# Reading a nanobody interface through its mutations

The starting design is a 122-residue nanobody that sits against several strands and a short loop of its target, a type VI secretion protein from Hyphomicrobiales (possibly one domain of it). All structures and binding effects here are predicted by computer, not measured in a laboratory.

Target: MFSQGLIGTLRRREVEALGERLAAETGQPFNQATSGEYVAGAYRQRFALASGRFAMIDDGLGFQLVPWTPSLEKQLGRHVSGVARDDGGVDWGFGRNRGIGI

Starting design: QVQLVESGGGSVQPGGSLRLSCVVSGYISSVLGVGWFRQVPGKGLEWVSGINVYTGLTYYADSVKGRFTISQDNAKNTVYLQMNSLKPEDTAMYYCAAAALDGETYKLIYYWGKGTQVTVSS

Modelled complex:
Amino acid sequence: MFSQGLIGTLRRREVEALGERLAAETGQPFNQATSGEYVAGAYRQRFALASGRFAMIDDGLGFQLVPWTPSLEKQLGRHVSGVARDDGGVDWGFGRNRGIGI
Amino acid sequence: QVQLVESGGGSVQPGGSLRLSCVVSGYISSVLGVGWFRQVPGKGLEWVSGINVYTGLTYYADSVKGRFTISQDNAKNTVYLQMNSLKPEDTAMYYCAAAALDGETYKLIYYWGKGTQVTVSS
């Protein structure tokens, strides 16, 4: 018998393990965004985990790991910003801000 | 080109407080984060605290957590480090640094201030 809580717990453990490993490798702190918090920084790299694909968002002082989407990949290396959702995803604002494509 | 000017250093007794300021100027729209580092002569540079200037998220080294508070005043382009419960071990030259995203290379470039001395002596 499966539960939604078990699947969410396994995803959180996998993301936390990746975050801890990256923090040890880079020397930068890992910080997880919670629902309703802002996420902003440079999109550095994508990671494929068993629970899904995640993006590293690096503000030069630390990083966050957020769910990856195909639309985010167009922003590789660029500053991105958004608001974390209840489902773990991010409502990215770059569509509205992309009129300046410099 | 981003410029940073620190101020607020000085001498205090153990248990005292100081507030450091870092005024950021120049191409500030490129800045993602501002942080404080410190250095004791003969030792390496130690990261102390940082703030994401876009989100307001804060970061602290374990050695200062609970005693130091980083904050920003965006109207003044200034980042503050409130240092409470100071210890002799906090004696160091404190540097403000900004991480800026280069729009052409997509690399993070760090700009540094000249530092401000903090001395905590019994």
């Amino acid at each position: 018998m499966f539960s939604q809580g078990l699947i969410g717990t396994l995803r959180r453990r996998e993301v936390e393990a990746l975050g801890e490993r990256l923090a040890a490798e880079t020397g930068q702190p890992f910080n997880q965004a919670t629902s309703g918090e802002y996420v902003a920084g440079a999109y550095r790299q994508r990671f494929a985990l068993a629970s899904g694909r995640f993006a590293m968002i690096d503000d030069g002082l630390g990083f966050q790991l957020v769910p990856w989407t195909p639309s985010l990949e167009k922003q590789l290396g660029r500053h991105v910003s958004g608001v974390a959702r209840d489902d773990g995803g991010v409502d990215w604002g770059f569509g509205r801000n992309r009129g300046i494509g410099i | 080109q981003v410029q940073l000017v620190e101020s607020g250093g000085g001498s205090v007794q153990p248990g005292g407080s100081l507030r450091l300021s870092c005024v950021v100027s120049g191409y500030i729209s490129s800045v993602l984060g501002v942080g404080w580092f410190r250095q004791v002569p003969g030792k390496g540079l130690e990261w102390v605290s940082g703030i994401n200037v876009y989100t307001g998220l804060t970061y602290y080294a374990d050695s200062v957590k609970g005693r130091f508070t980083i904050s920003q005043d965006n109207a003044k382009n200034t980042v503050y480090l409130q240092m409470n419960s100071l210890k002799p071990e906090d004696t160091a030259m404190y540097y403000c640094a900004a991480a800026a995203l280069d729009g052409e290379t997509y690399k993070l470039i760090y700009y540094w201030g000249k530092g401000t001395q903090v001395t905590v002596s019994s």

Numbering runs sequentially along each chain, without an antibody numbering scheme. All three of the binder's variable loops meet the target. In CDR1, Leu32 rests on target Gly41, Asp59 and His79. In CDR2, Asn52 and Tyr59 hydrogen-bond to target Asp59, while Tyr54 and Thr55 lie along the strand around target Ala40. In CDR3, Ala99 and Tyr110 meet target Gly60, and Leu101 and Tyr106 cover target Ala42, Arg44 and Gly77 to His79.

Each step mutates the binder and compares it with the working design, the best so far.

## Step 1: L101I + Y106K

Does L101I + Y106K push affinity up or down?

Prediction: Down, so the starting design stays.

Binder Leu101 packs against target Ala42, Arg78 and His79, and binder Tyr106 hydrogen-bonds to target Arg44 (through the backbone) and Arg78. The variant has no reliable pose. Lysine near two arginines may be repelled, and isoleucine may fit differently, but this step cannot separate the two.

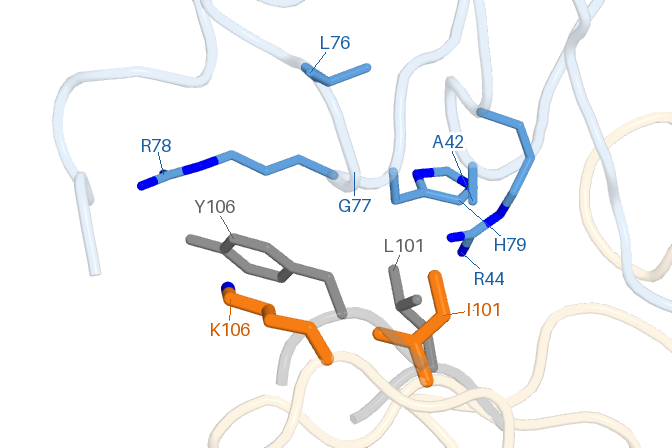
L101I + Y106K laid onto the earlier pose near target Ala42, Arg44, Arg78 and His79, with old side chains gray, new ones orange and target residues blue. In every panel, a dashed line is a polar contact in that particular model; the text follows the consensus of the predictions, so the two can differ.

## Step 2: L108M

Would L108M disrupt binding to the target?

Prediction: No, it enhances binding, and Met108 enters the working design.

In CDR3, Leu108 only grazes target Arg44, Asp58 and Gly60, whereas methionine settles against Gly60. Its longer, unbranched side chain probably reaches the backbone that this glycine leaves exposed.

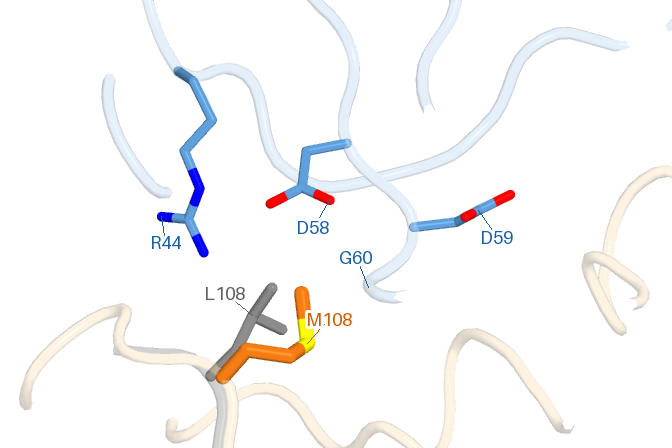
L108M with target Arg44, Asp58, Asp59 and Gly60.

## Step 3: L57F + L101R

Is binding enhanced by L57F + L101R?

Prediction: No, it is greatly diminished, and both mutations are dropped.

Binder Leu57, in CDR2, lies on target Asn31 and Gln64, and binder Leu101 on target Ala42 and His79. The variant cannot be placed with confidence. Phenylalanine adds bulk and arginine brings charge to a packing site, so either could be responsible.

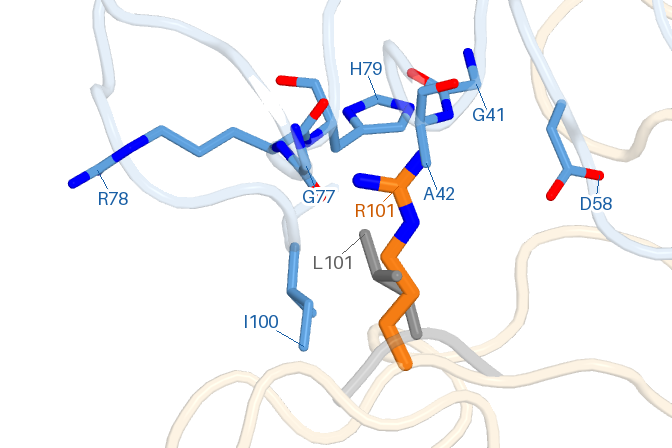
L101R laid onto the earlier pose near target Ala42, Arg78 and His79.

## Step 4: V31I

Should the V31I variant bind worse than the working design?

Prediction: No, about the same, and Val31 stays.

Neither valine nor isoleucine at this CDR1 position makes a lasting contact with the target, so the extra carbon seems to have nothing to press against.

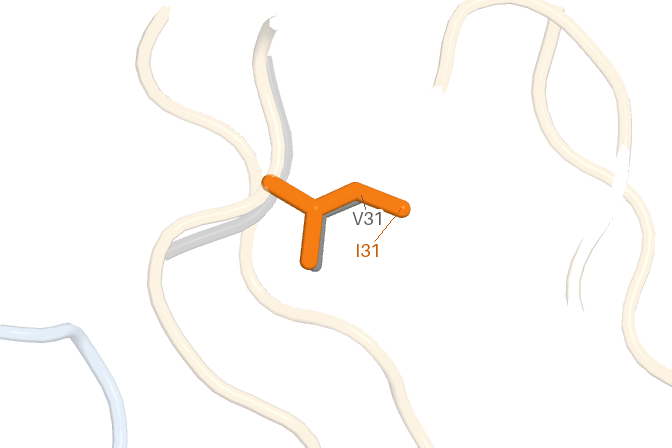
V31I, with no target residue close enough to draw.

## Step 5: Y54H + Y59L

Which way does Y54H + Y59L move affinity?

Prediction: Down, so both tyrosines remain.

Binder His54 keeps tyrosine's contact with target His79 but trades Ala40 and Ile102 for Arg98. Binder Leu59 only brushes target Asn31 and Leu61, giving up tyrosine's packing on Pro29, Asp59 and Gly62 and its hydrogen bond to Asp59.

Elsewhere, binder Leu32 and Thr55 lose packing, while Leu101 and Tyr106 gain some and Gly33 forms a backbone hydrogen bond with target Asp59. The losses apparently outweigh the gains, though neither mutation can be singled out.

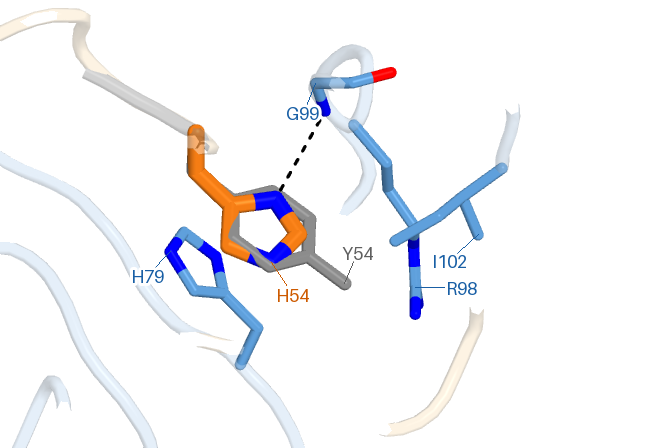
Y54H near target His79, Arg98 and Ile102, with the old binder laid onto the new pose.

## Step 6: Y59H

Would Y59H disrupt binding?

Prediction: No, binding looks undisturbed, and the working design is unchanged.

Binder His59 gives up tyrosine's contacts, including the bond to target Asp59. It instead hydrogen-bonds to target Asn31 and packs on Asn31 and Leu61, while binder Leu57 leaves target Asn31 and Gln64. The smaller polar ring appears to make an even trade.

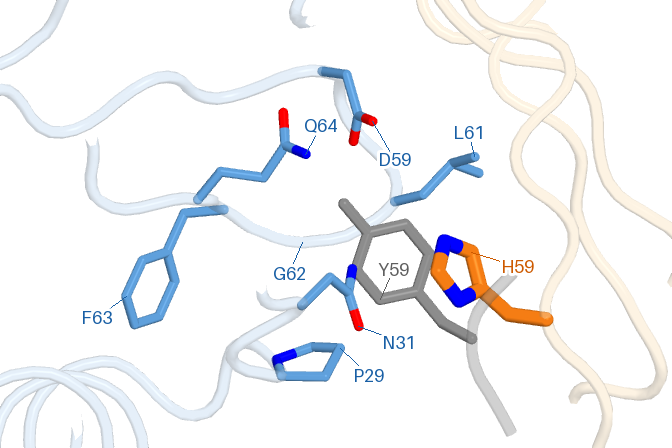
Y59H with target Pro29, Asn31, Asp59 and Leu61.

## Step 7: L101I

Does L101I alone enhance binding?

Prediction: No, it diminishes binding sharply, and Leu101 stays.

With leucine's packing on target Ala42 and His79 disturbed, no dependable pose emerges. Isoleucine is the same size but branches next to the backbone, so shape probably matters here as well as hydrophobicity. This mutation may also account for the predicted loss in step 1.

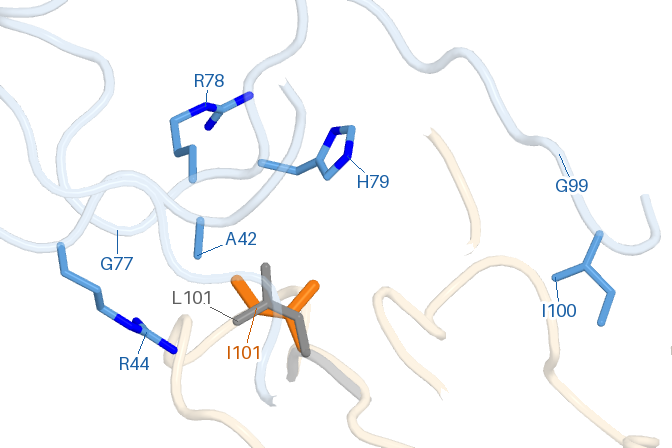
L101I with target Ala42, Arg78 and His79.

## Step 8: L32M + Y59K

Should L32M + Y59K bind worse than the working design?

Prediction: No, about the same, and neither mutation is kept.

Binder Met32 retains leucine's packing on target Asp59 and His79 and swaps Gly41 for Ala42. Binder Lys59 loses tyrosine's contacts and merely skims target Asn31 and Leu61, forming no salt bridge to Asp59.

Binder Asn52, Tyr54 and Thr55 each lose a contact along the target's Ala40 strand. New packing by binder Leu57 and Leu101, and a backbone bond from binder Gly33 to target Asp59, may compensate.

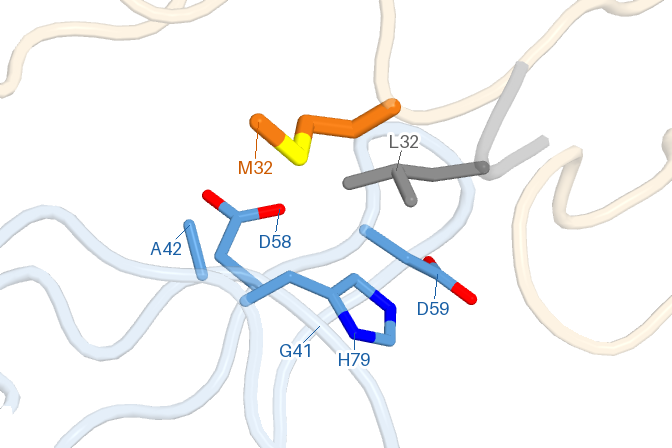
L32M with target Gly41, Ala42, Asp59 and His79.

## Step 9: A99T + K107Y

Does A99T + K107Y raise or lower affinity?

Prediction: It raises it, and both mutations are carried forward.

In CDR3, Ala99 packs only on target Gly60. Threonine, which offers both a hydroxyl and a methyl, adds packing on target Leu61 and a hydrogen bond to the backbone of Asp59. Binder Tyr107, like the lysine it replaces, hardly meets target Arg44.

Binder Met108 also spreads onto target Asp58 and Asp59, and binder Val53 reaches target Gly99. The contacts point toward threonine, but neither mutation is tested alone.

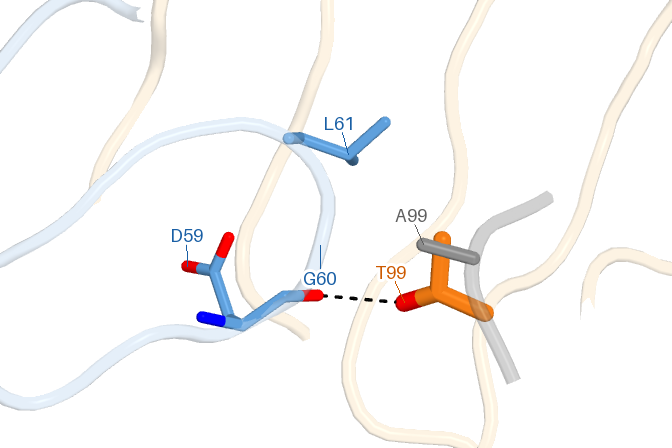
A99T with target Asp59, Gly60 and Leu61.

## Step 10: Y54Q

Would Y54Q disrupt binding?

Prediction: No, it enhances binding, and Gln54 joins the working design.

Glutamine keeps tyrosine's packing on target Ala40 and His79, trades Arg98 for Gly99, and adds a hydrogen bond to His79. Its flexible amide may reach a partner that neither tyrosine nor the histidine of step 5 bonds to. The predicted gain comes despite a lost hydrogen bond between binder Asn77 and the backbone of target Gly101.

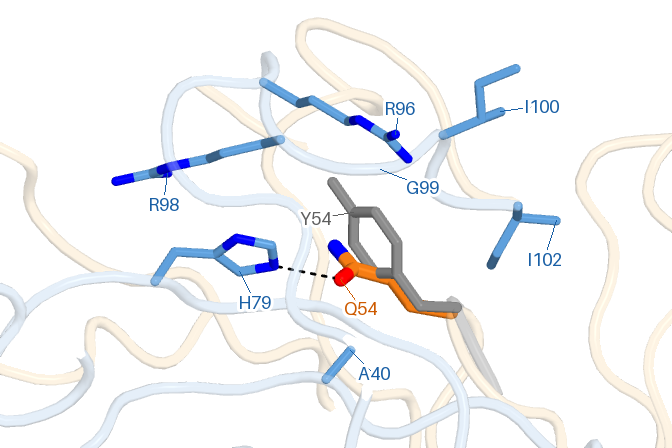
Y54Q with target Ala40, His79, Arg98 and Gly99.

## Step 11: V53L

Is binding enhanced by V53L?

Prediction: No, it is essentially unaltered, so Val53 stays.

This CDR2 valine only grazes target Ile100. Leucine grazes Ile100 and Gly101, while binder Leu32 slips off target Gly41. The larger side chain seems to find no firm packing.

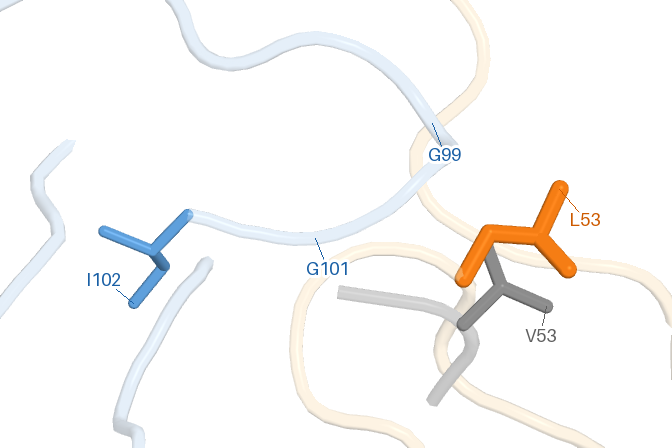
V53L with target Gly99, Gly101 and Ile102.

## Step 12: S29D

Should the S29D variant bind worse than the working design?

Prediction: Yes, far worse, and it is discarded.

Binder Ser29, in CDR1, makes only glancing contact with target Gly99, yet the aspartate variant has no trustworthy pose. The contacts do not explain so large an effect, though the new charge might unsettle CDR1.

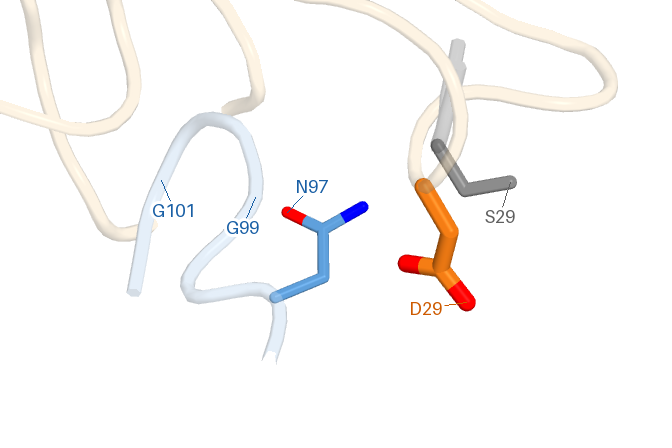
S29D with target Asn97, Gly99 and Gly101.

## Step 13: G33Q

Does G33Q send affinity up or down?

Prediction: Far down, so Gly33 remains.

Binder Gly33, in CDR1, lightly touches target Asp59 and Leu61. With glutamine, the pose becomes uncertain. A light contact need not mean spare room: glycine may allow a close approach or a backbone shape that a side chain hinders.

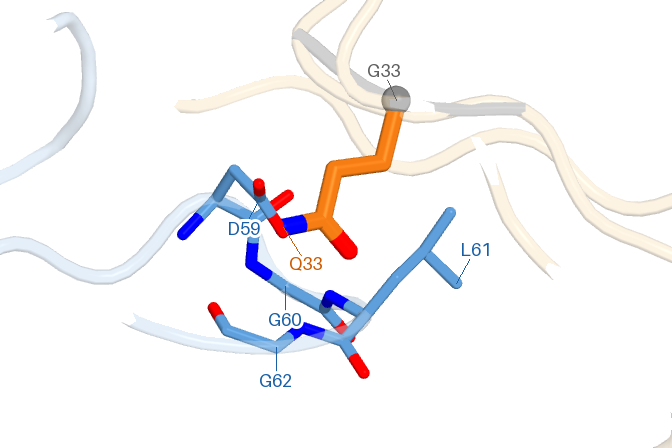
G33Q laid onto the earlier pose near target Asp59, Gly60, Leu61 and Gly62.

## Step 14: G33A

Would G33A disrupt binding?

Prediction: Yes, severely, and Gly33 again stays.

Alanine's methyl packs on target Leu61, but binder Tyr110 loses its packing on target Gly60. Together with step 13, this suggests that even a small side chain here upsets the fit around the target's loop.

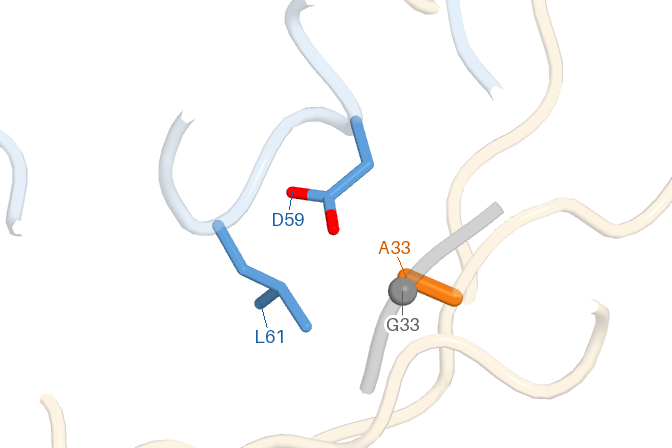
G33A with target Asp59 and Leu61.

## Step 15: M108L

Is binding enhanced by M108L?

Prediction: No, it is greatly diminished, so Met108 is retained.

Binder Met108 now lies across target Asp58, Asp59 and Gly60, and restoring leucine leaves no reliable pose. This agrees with step 2. The starting design does have a pose with leucine, so the intervening mutations may have increased reliance on methionine's reach.

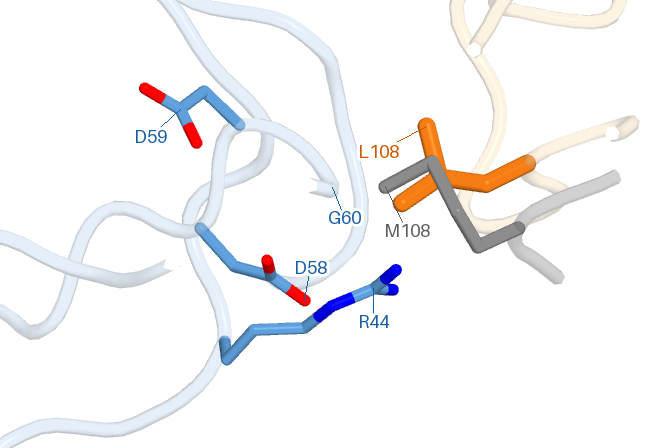
M108L with target Arg44, Asp58, Asp59 and Gly60.

## Step 16: V31S

Should the V31S variant bind worse than the working design?

Prediction: No, about the same, and it is not adopted.

Serine, like valine, has no steady partner on the target. Binder position 31 appears to accept polar and hydrophobic side chains alike.

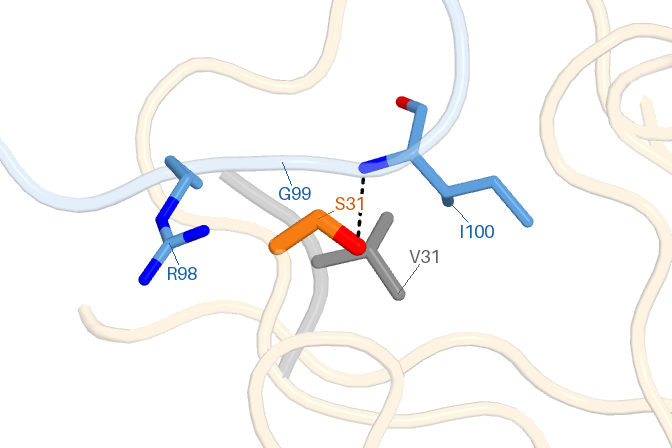
V31S with target Arg98, Gly99 and Ile100.

## Step 17: Y59T + T99G

Which way does Y59T + T99G push affinity?

Prediction: Steeply down, and both mutations are dropped.

Binder Tyr59 and Thr99 each hydrogen-bond to target Asp59 and pack on Leu61. Shortening both leaves the pose unresolved, plausibly because two holds on the same loop go at once. Steps 6 and 8 show that Tyr59 can be replaced, which casts suspicion on T99G without isolating it.

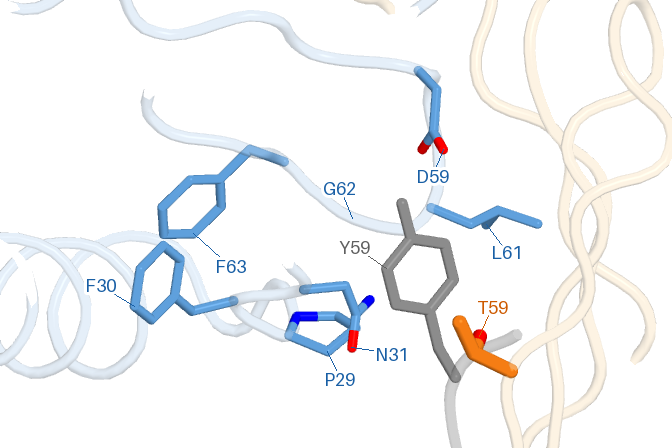
Y59T with target Pro29, Asp59, Leu61 and Gly62.

## Step 18: L32H

Would L32H disrupt binding?

Prediction: Yes, heavily, so Leu32 stays.

Binder Leu32 packs on target Gly41 and Asp59, and the histidine variant has no convincing pose. Since methionine is tolerated in step 8, this site probably suits a pliable nonpolar side chain better than a rigid polar ring.

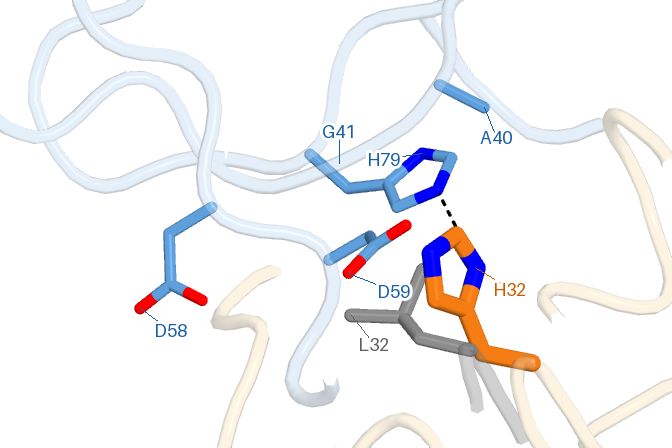
L32H with target Gly41, Asp59 and His79.

## Step 19: V31I + Y107N

Is binding enhanced by V31I + Y107N?

Prediction: Yes, and the variant becomes the working design.

Binder Ile31 still has no steady target contact, and binder Asn107 only brushes target Arg44, as tyrosine does. The contacts do not explain the gain. V31I makes little difference in step 4, which hints at Y107N, but that comparison uses an earlier design.

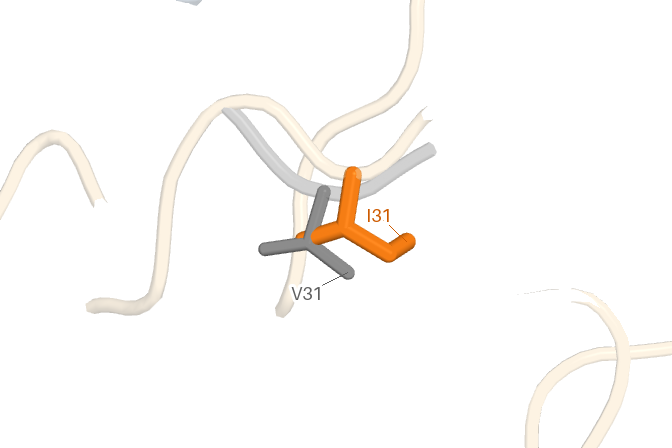
V31I, with no target residue near enough to be shown.

## The final design

The design from step 19 is the best overall. It has a confidently modelled interface and is predicted to bind far better than the start, from which it differs by V31I + Y54Q + A99T + K107N + L108M.

Final design: QVQLVESGGGSVQPGGSLRLSCVVSGYISSILGVGWFRQVPGKGLEWVSGINVQTGLTYYADSVKGRFTISQDNAKNTVYLQMNSLKPEDTAMYYCAATALDGETYNMIYYWGKGTQVTVSS

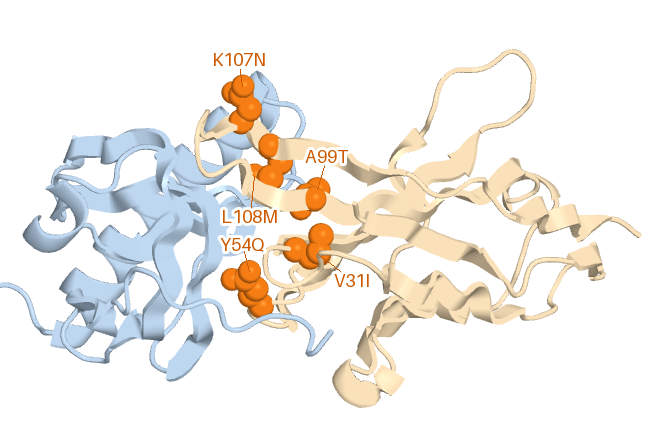
The final complex, with the target pale blue, the binder pale orange and side chains that differ from the start as orange spheres.

## What this target wants

The predictions favor a close hold on the target's loop from Asp59 to Gly62, combining hydrogen bonds with packing on exposed backbone. Binder Asn52, Tyr59, Thr99 and Tyr110 supply the bonds, and long, flexible Met108 lies across the loop's start. Position 59 also accepts histidine, but the predictions favor leaving position 33 as glycine.

On the neighbouring strands, they favor leucine at binder positions 32 and 101, both against target His79, and glutamine at 54 to hydrogen-bond with it. Binder Thr55 covers target Tyr38 to Ala40, and binder Tyr106 bonds to target Arg44 and Arg78, though neither is tested alone. Binder positions 31, 53 and 107 make little contact and appear more permissive.

The predictions argue against isoleucine at binder position 101, histidine at 32, leucine at 108, aspartate at 29, and alanine or glutamine at 33. Positive charge at 101 or 106 also looks unfavorable, although that evidence comes only from paired mutations.